# Substitutions in a minibinder against GroES

The target is the co-chaperonin GroES from Ruminococcus.

Target sequence: MTMKPLADRVLIKVEKEEEKTVGGLVLATKNPAGVPAKGKVVACGEGKFSPNGTRVPMEVKVGDTVLISHSAGQTVKLDGEELTLVYESEILGITE

Starting binder sequence: SHHESPAARRRRILRAFARFARRNRRKLARASRADFRAVRDFFQALMWSGMSSREATRLFGRPKSAEEARRELARQGFRAVPSTLRRVVNVLN

Folding the sequences together gives this model.
Amino acid sequence: MTMKPLADRVLIKVEKEEEKTVGGLVLATKNPAGVPAKGKVVACGEGKFSPNGTRVPMEVKVGDTVLISHSAGQTVKLDGEELTLVYESEILGITE
Amino acid sequence: SHHESPAARRRRILRAFARFARRNRRKLARASRADFRAVRDFFQALMWSGMSSREATRLFGRPKSAEEARRELARQGFRAVPSTLRRVVNVLN
């Protein structure tokens, strides 16, 4: 059972870099600050309330592939799976 | 087609942001740390998505609405999250 984020929070499964193993060489690089992470939205909140008391719709949806700052959000573990919880404002863009 | 190592690409993108930041130093000097990081992360994400440093810099080379910026990015295949783009545009206008 997955967590339901509150308000404008988004739960993302960050994609690990593909390993290239042709010839037995692993091409993993450790990406420090400045390299965005790519991930898939697995859950998102219903949005914040505006000052008028209406809910602001989320700009991302479950299933979107997104870019976030590598340092954005916090890691959470759910049922042994590592996920990243961010605010929607920490999402840089949606890719296909 | 040209091949560039990930480390070289990272250095090129870092240098491109440094140039962009000098060009916009007054606006960025007034920004909060969080707003500065938002601009940096967005600019670098554009380049990591394949946009040239010239194109990314030109996107913010004159004042424009977030909606105009969003349309320009969409034509280049980058779908910005609207609230993120508004934040970035507000810092750079």

All structures and effects on binding described here are a model's predictions, not measurements.

## 1. Phe42His

The starting design is our reference until a variant improves on it. Binder Phe42, in helix 2, only grazes target Leu92. The Phe42His variant is predicted to be a weaker binder than the reference. It cannot be placed reliably on the target, so contacts offer no explanation, though the phenylalanine may support the binder's own fold.

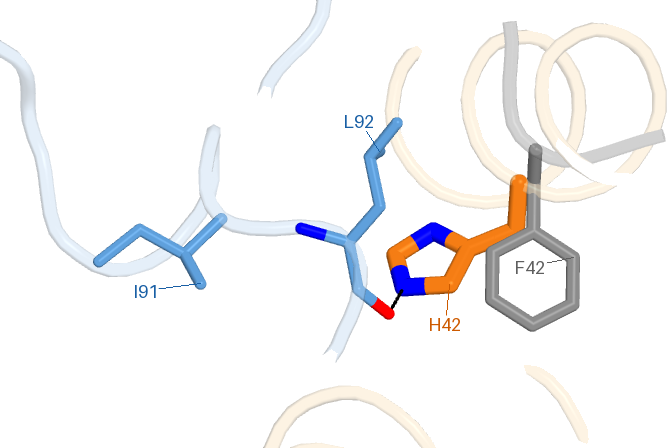
Phe42His beside target Ile91 and Leu92, with the old side chain in gray, the new one in orange and target residues in blue. Each close-up shows one of several predicted models, with close polar atoms joined by dashes; a bond that most other predictions lack is treated as absent in the text.

## 2. Arg10Glu

In binder helix 1, Arg10 lies against target Pro32 and Val35 and hydrogen-bonds to the backbone of Ala33. Arg10Glu yields a binder expected to grip the target less firmly than the reference does. No dependable complex emerges. The shorter reach or the reversed charge could be responsible.

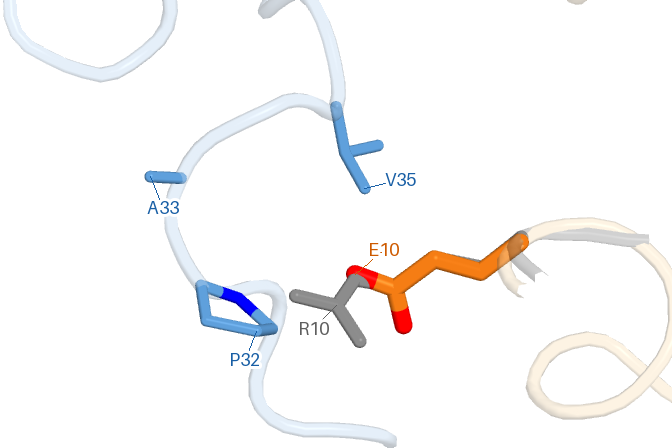
Arg10Glu, laid onto the reference pose, with target Pro32, Ala33 and Val35.

## 3. Arg79Tyr

Arg79, on the binder's strand, pairs backbone to backbone with target Ile94, rests against it, and forms a salt bridge with target Glu96. The Arg79Tyr variant is predicted to bind the target worse. Its placement is uncertain, but tyrosine plausibly lacks the flexible, charged reach that suits this site.

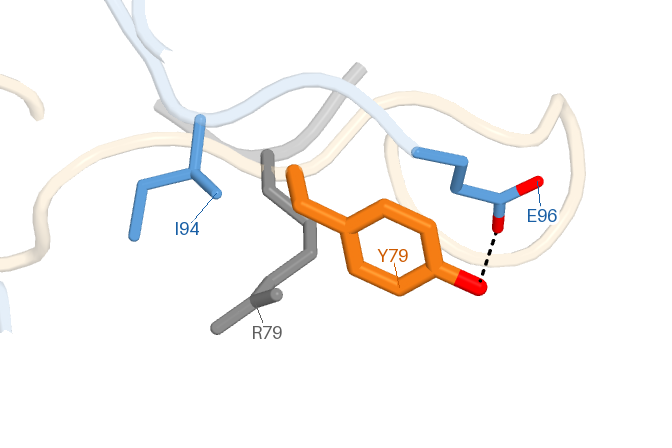
Arg79Tyr with target Ile94 and Glu96.

## 4. Arg10Tyr

Back at binder Arg10, an aromatic ring replaces the side chain that meets target Pro32, Ala33 and Val35. With Arg10Tyr, predicted binding goes down. The model settles on no clear arrangement. Since a neutral replacement loses as well as an acidic one, arginine's length or positive charge probably matters.

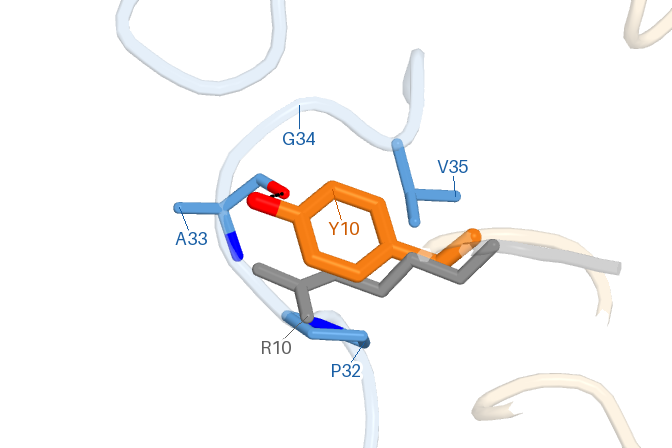
Arg10Tyr with target Pro32, Ala33, Gly34 and Val35.

## 5. Val81Asn

Val81, in a binder loop, nestles against target Glu59, Ile91 and Ile94. Set Val81Asn against the reference, and the predicted advantage goes to the variant by a wide margin. It becomes the new reference.

Asn81 hydrogen-bonds to the backbone of target Ile91, and both pairs backbones with and leans on target Leu92. An amide can satisfy exposed backbone groups as valine cannot, which likely helps anchor the loop. The whole binder also shifts. Its Arg10 trades target Ala33 for a salt bridge with Glu17, its Ile13 and Gln44 reach target Val35 and Pro36 respectively, and its Trp48 leaves target Gly34 and Pro36. Some of the gain may come from this repositioning.

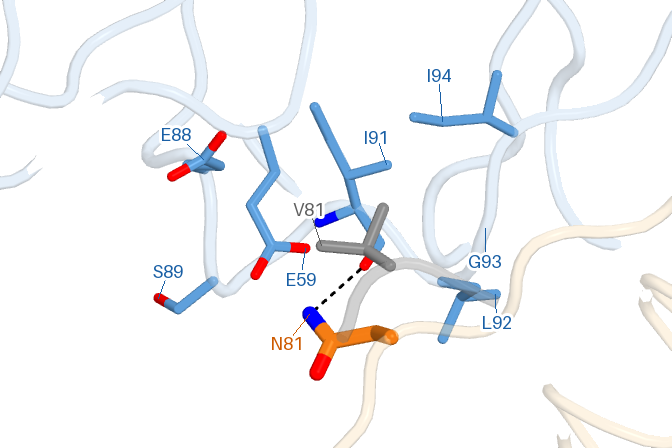
Val81Asn with target Glu59, Ser89, Ile91, Leu92 and Ile94.

## 6. Ser49Asn

Ser49, in binder helix 2, sits just within reach of target Leu67 and Thr95. The thing to know about Ser49Asn is that it greatly weakens the modelled interaction. Asn49 presses on target Thr95, while binder Asp41 loses its hydrogen bond to target Ser69, and binder Ile13 and Gln44 let go of target Val35 and Pro36. Other contacts form, but the larger side chain may be levering the helix out of position.

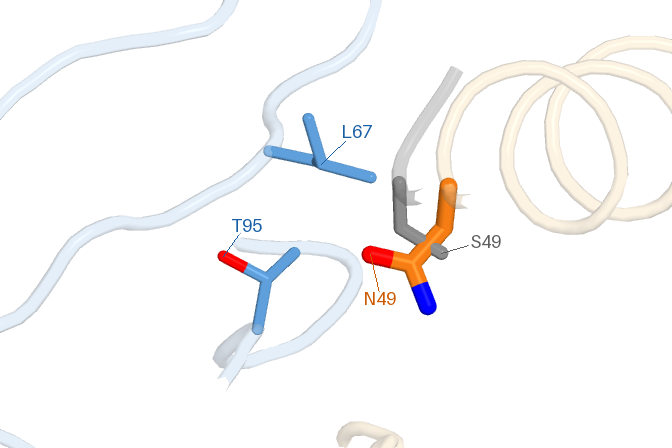
Ser49Asn with target Leu67 and Thr95.

## 7. Asn81Glu

Binder Asn81 holds the target backbone at Ile91 and Leu92. The Asn81Glu variant is computed to be a much weaker binder than the reference, and it has no trustworthy bound position. Glutamate's charged side chain cannot donate a hydrogen bond, which suggests that polarity alone is not enough here. Asn81 stays.

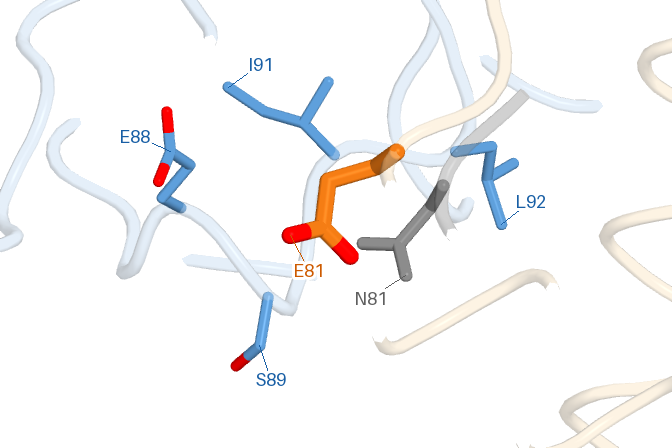
Asn81Glu with target Glu88, Ser89, Ile91 and Leu92.

## 8. Thr84Ile

Thr84, in binder helix 5, hydrogen-bonds to the backbone of target Ser89 and Ile91 in the starting design, but in the reference it merely brushes Leu92. Thr84Ile yields a binder predicted to grip the target more firmly, and it is carried forward with Asn81.

Ile84 settles against target Leu92, whose hydrophobic side chain is probably better served by a larger nonpolar partner. Elsewhere, binder Phe78 gains contact with target Thr95, and binder Arg10 gives up its salt bridge to target Glu17.

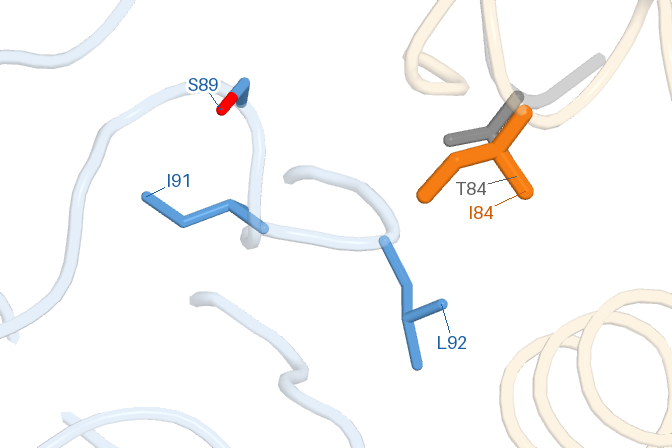
Thr84Ile with target Ser89, Ile91 and Leu92.

## 9. Arg40His

Arg40, in binder helix 2, makes no lasting contact with the target. The Arg40His variant is expected to bind worse than the reference. His40 skims target Gly34. Despite some new contacts elsewhere, binder Ile13 and Leu14 come away from target Val35, and binder Asp41 from target Leu92. The effect seems indirect, perhaps through the way the helices sit together.

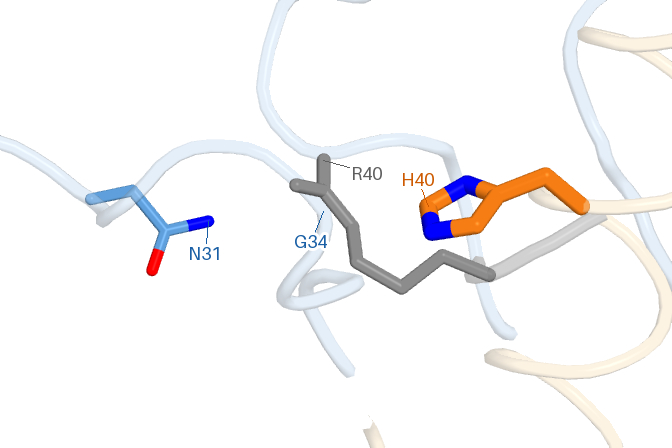
Arg40His with target Asn31 and Gly34.

## 10. Gln44Val

One turn further along, binder Gln44 rests on target Pro36. Computed binding drops with Gln44Val. The valine hardly reaches target Gly34, Val35 and Pro36. Binder Ala45 also loses Pro36, and binder Ile13 and Leu14 lose Val35. A short, branched side chain may be unable to hold this target loop, and valine is also less at home in a helix.

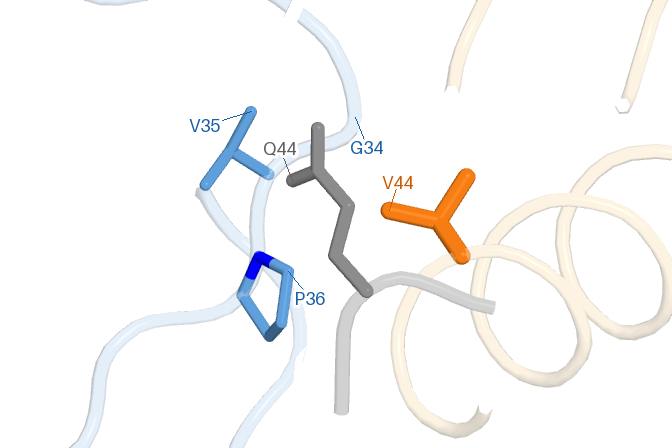
Gln44Val with target Gly34, Val35 and Pro36.

## 11. Phe78Val

Phe78, on the binder's strand, covers target Gly93 and Thr95. Between Phe78Val and the reference, the predicted advantage lies heavily with the reference. The variant finds no convincing fit. Glycine has no side chain and leaves room on a strand's surface for a flat ring, a space that valine is probably too small to fill.

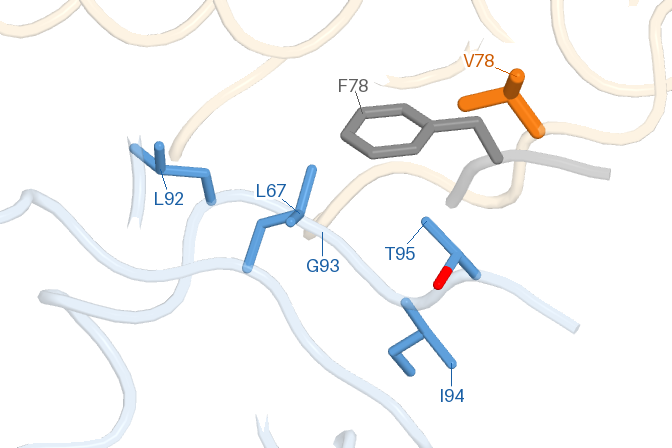
Phe78Val with target Leu67 and Leu92 through Thr95.

## 12. Phe78Trp

Now a larger ring takes the place of binder Phe78 over target Gly93 and Thr95. The point to take from Phe78Trp is that it sharply weakens the predicted interaction. Trp78 keeps both contacts and adds target Leu67 and Leu92, while binder Trp48 loses target Lys38. The contacts alone do not explain so large a drop. Together with the valine result, it suggests a site sized for phenylalanine.

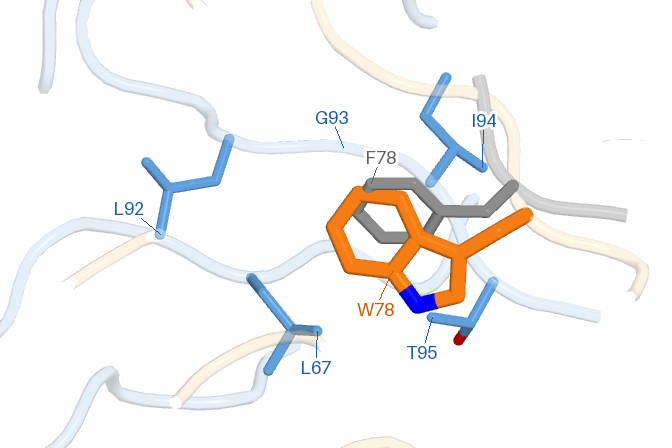
Phe78Trp with target Leu67 and Leu92 through Thr95.

## 13. Arg79Asn

In the current reference, binder Arg79 hydrogen-bonds to the backbone of target Glu59, besides pairing with and lying along target Ile94. The Arg79Asn variant is modelled as a weaker binder than the reference. The backbone pairing survives, but the other two contacts go, as does that of binder Leu14 with target Val35. As with tyrosine, arginine's long, flexible reach appears to be missed.

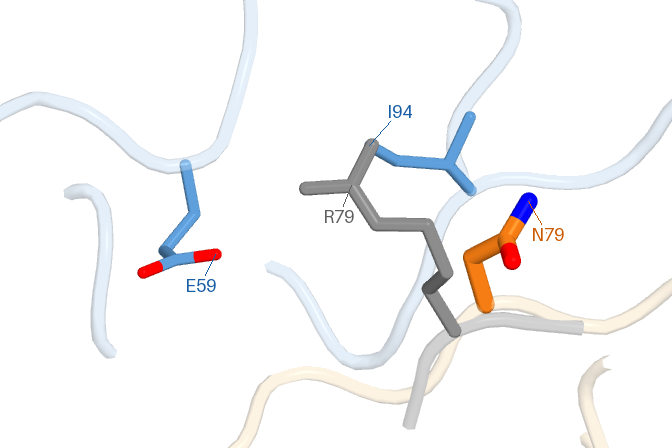
Arg79Asn with target Glu59 and Ile94.

## 14. Arg40Asn

Here a small amide replaces binder Arg40, which has no steady partner on the target. Arg40Asn yields a binder predicted to grip far less firmly than the reference. Asn40 makes only glancing contact with target Ala33. Binder Ile13 and Leu14 again lose target Val35, and binder Trp48 loses target Lys38. Both substitutions at this position loosen helix 1 from the target, so Arg40 may help position it.

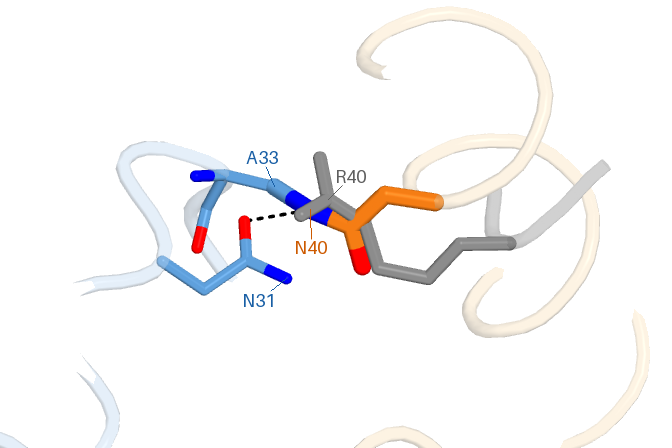
Arg40Asn with target Asn31 and Ala33.

## 15. Asp41Asn

Asp41, in binder helix 2, fits against target Ser69 and Leu92. The Asp41Asn variant is computed to bind the target much worse. Asn41 only brushes target Gly34 and Leu92, while binder Leu14 and Trp48 part from target Val35 and Lys38 respectively. The two side chains are nearly the same size, so charge or hydrogen-bonding pattern is the likely cause, although no salt bridge to the target accounts for it.

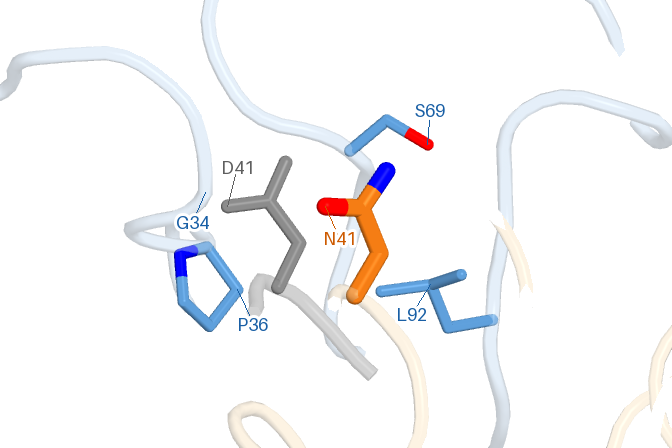
Asp41Asn with target Gly34, Pro36, Ser69 and Leu92.

## 16. Gln44Arg

A longer, positive side chain replaces binder Gln44 where it meets target Pro36. For Gln44Arg, expected binding falls. Arg44 scarcely touches target Gly34 and Pro36, and binder Ile13, Ala45 and Trp48 lose target Val35, Leu67 and Lys38 respectively. With shorter and longer replacements both losing, glutamine seems to be well sized for this loop.

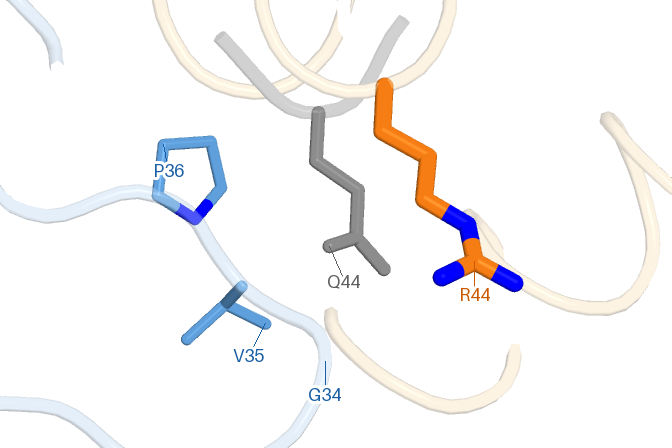
Gln44Arg with target Gly34, Val35 and Pro36.

## 17. Trp48Ala

Trp48, in binder helix 2, leans on target Lys38 and Leu67. Comparing Trp48Ala with the reference gives the predicted advantage to the variant, and the substitution is kept. Ala48 only lightly touches target Pro36, Lys38 and Leu67, but neighboring binder Ser49 now sits against Leu67. Removing the bulky ring may let the helix seat more comfortably.

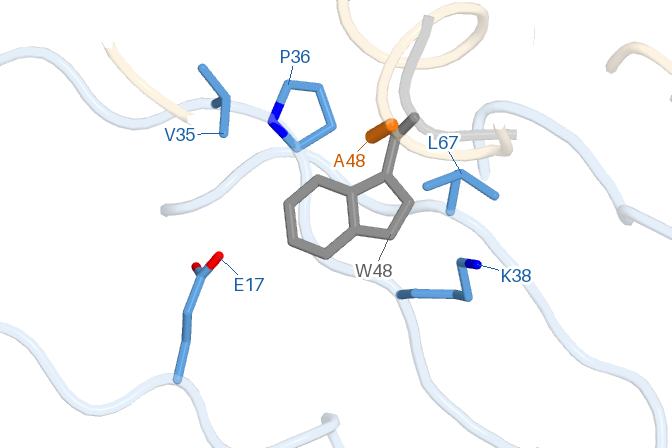
Trp48Ala with target Glu17, Val35, Pro36, Lys38 and Leu67.

## What this target wants from a binder

The best design overall is Trp48Ala/Val81Asn/Thr84Ile, predicted to bind far better than the starting design.

Final binder sequence: SHHESPAARRRRILRAFARFARRNRRKLARASRADFRAVRDFFQALMASGMSSREATRLFGRPKSAEEARRELARQGFRANPSILRRVVNVLN

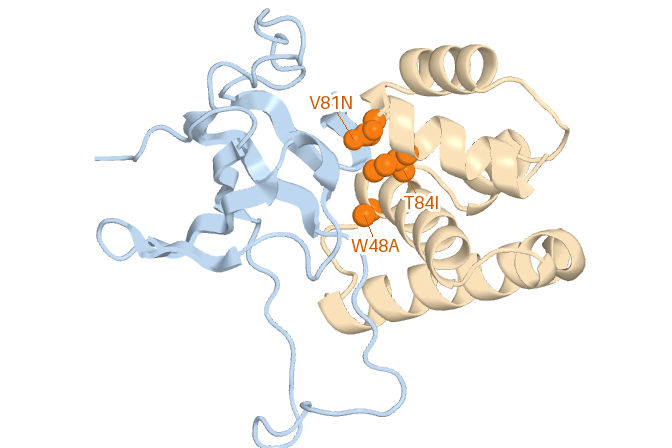
The final complex, with the target in pale blue, the binder in pale orange and the Trp48Ala/Val81Asn/Thr84Ile side chains as orange spheres.

The predictions favor a binder that runs along the target's C-terminal strand, with the backbones of binder Gly77, Arg79 and Asn81 bonding to target Glu96, Ile94 and Leu92 respectively. Asparagine at 81 brings the largest predicted gain, and in the final design it also hydrogen-bonds to the backbone of target Ser89 and Ile91. Around it, the preferred side chains are phenylalanine at 78 over target Gly93, a long arginine at 79, and a hydrophobic isoleucine at 84 against target Leu92.

On binder helix 2, the predictions favor aspartate at 41 beside target Leu92, glutamine at 44 on target Pro36, and small residues at 48 and 49 near target Leu67. Arginine is preferred at 40, even without a direct contact. On helix 1, Arg10, Ile13 and Leu14 gather around target Val35, and Arg9 and Arg10 form salt bridges with target Glu17 and Glu19. Of these helix 1 positions, only 10 is tested by substitution.

The changes to avoid, by these predictions, are an acid at binder position 81, a smaller or larger side chain at 78 or 44, added bulk at 49, neutralizing Asp41, and replacing the arginines at 10, 40 and 79. More contact at a single position is no guarantee of better predicted binding: tryptophan touches more of the target at both 48 and 78, yet alanine and phenylalanine respectively come out ahead.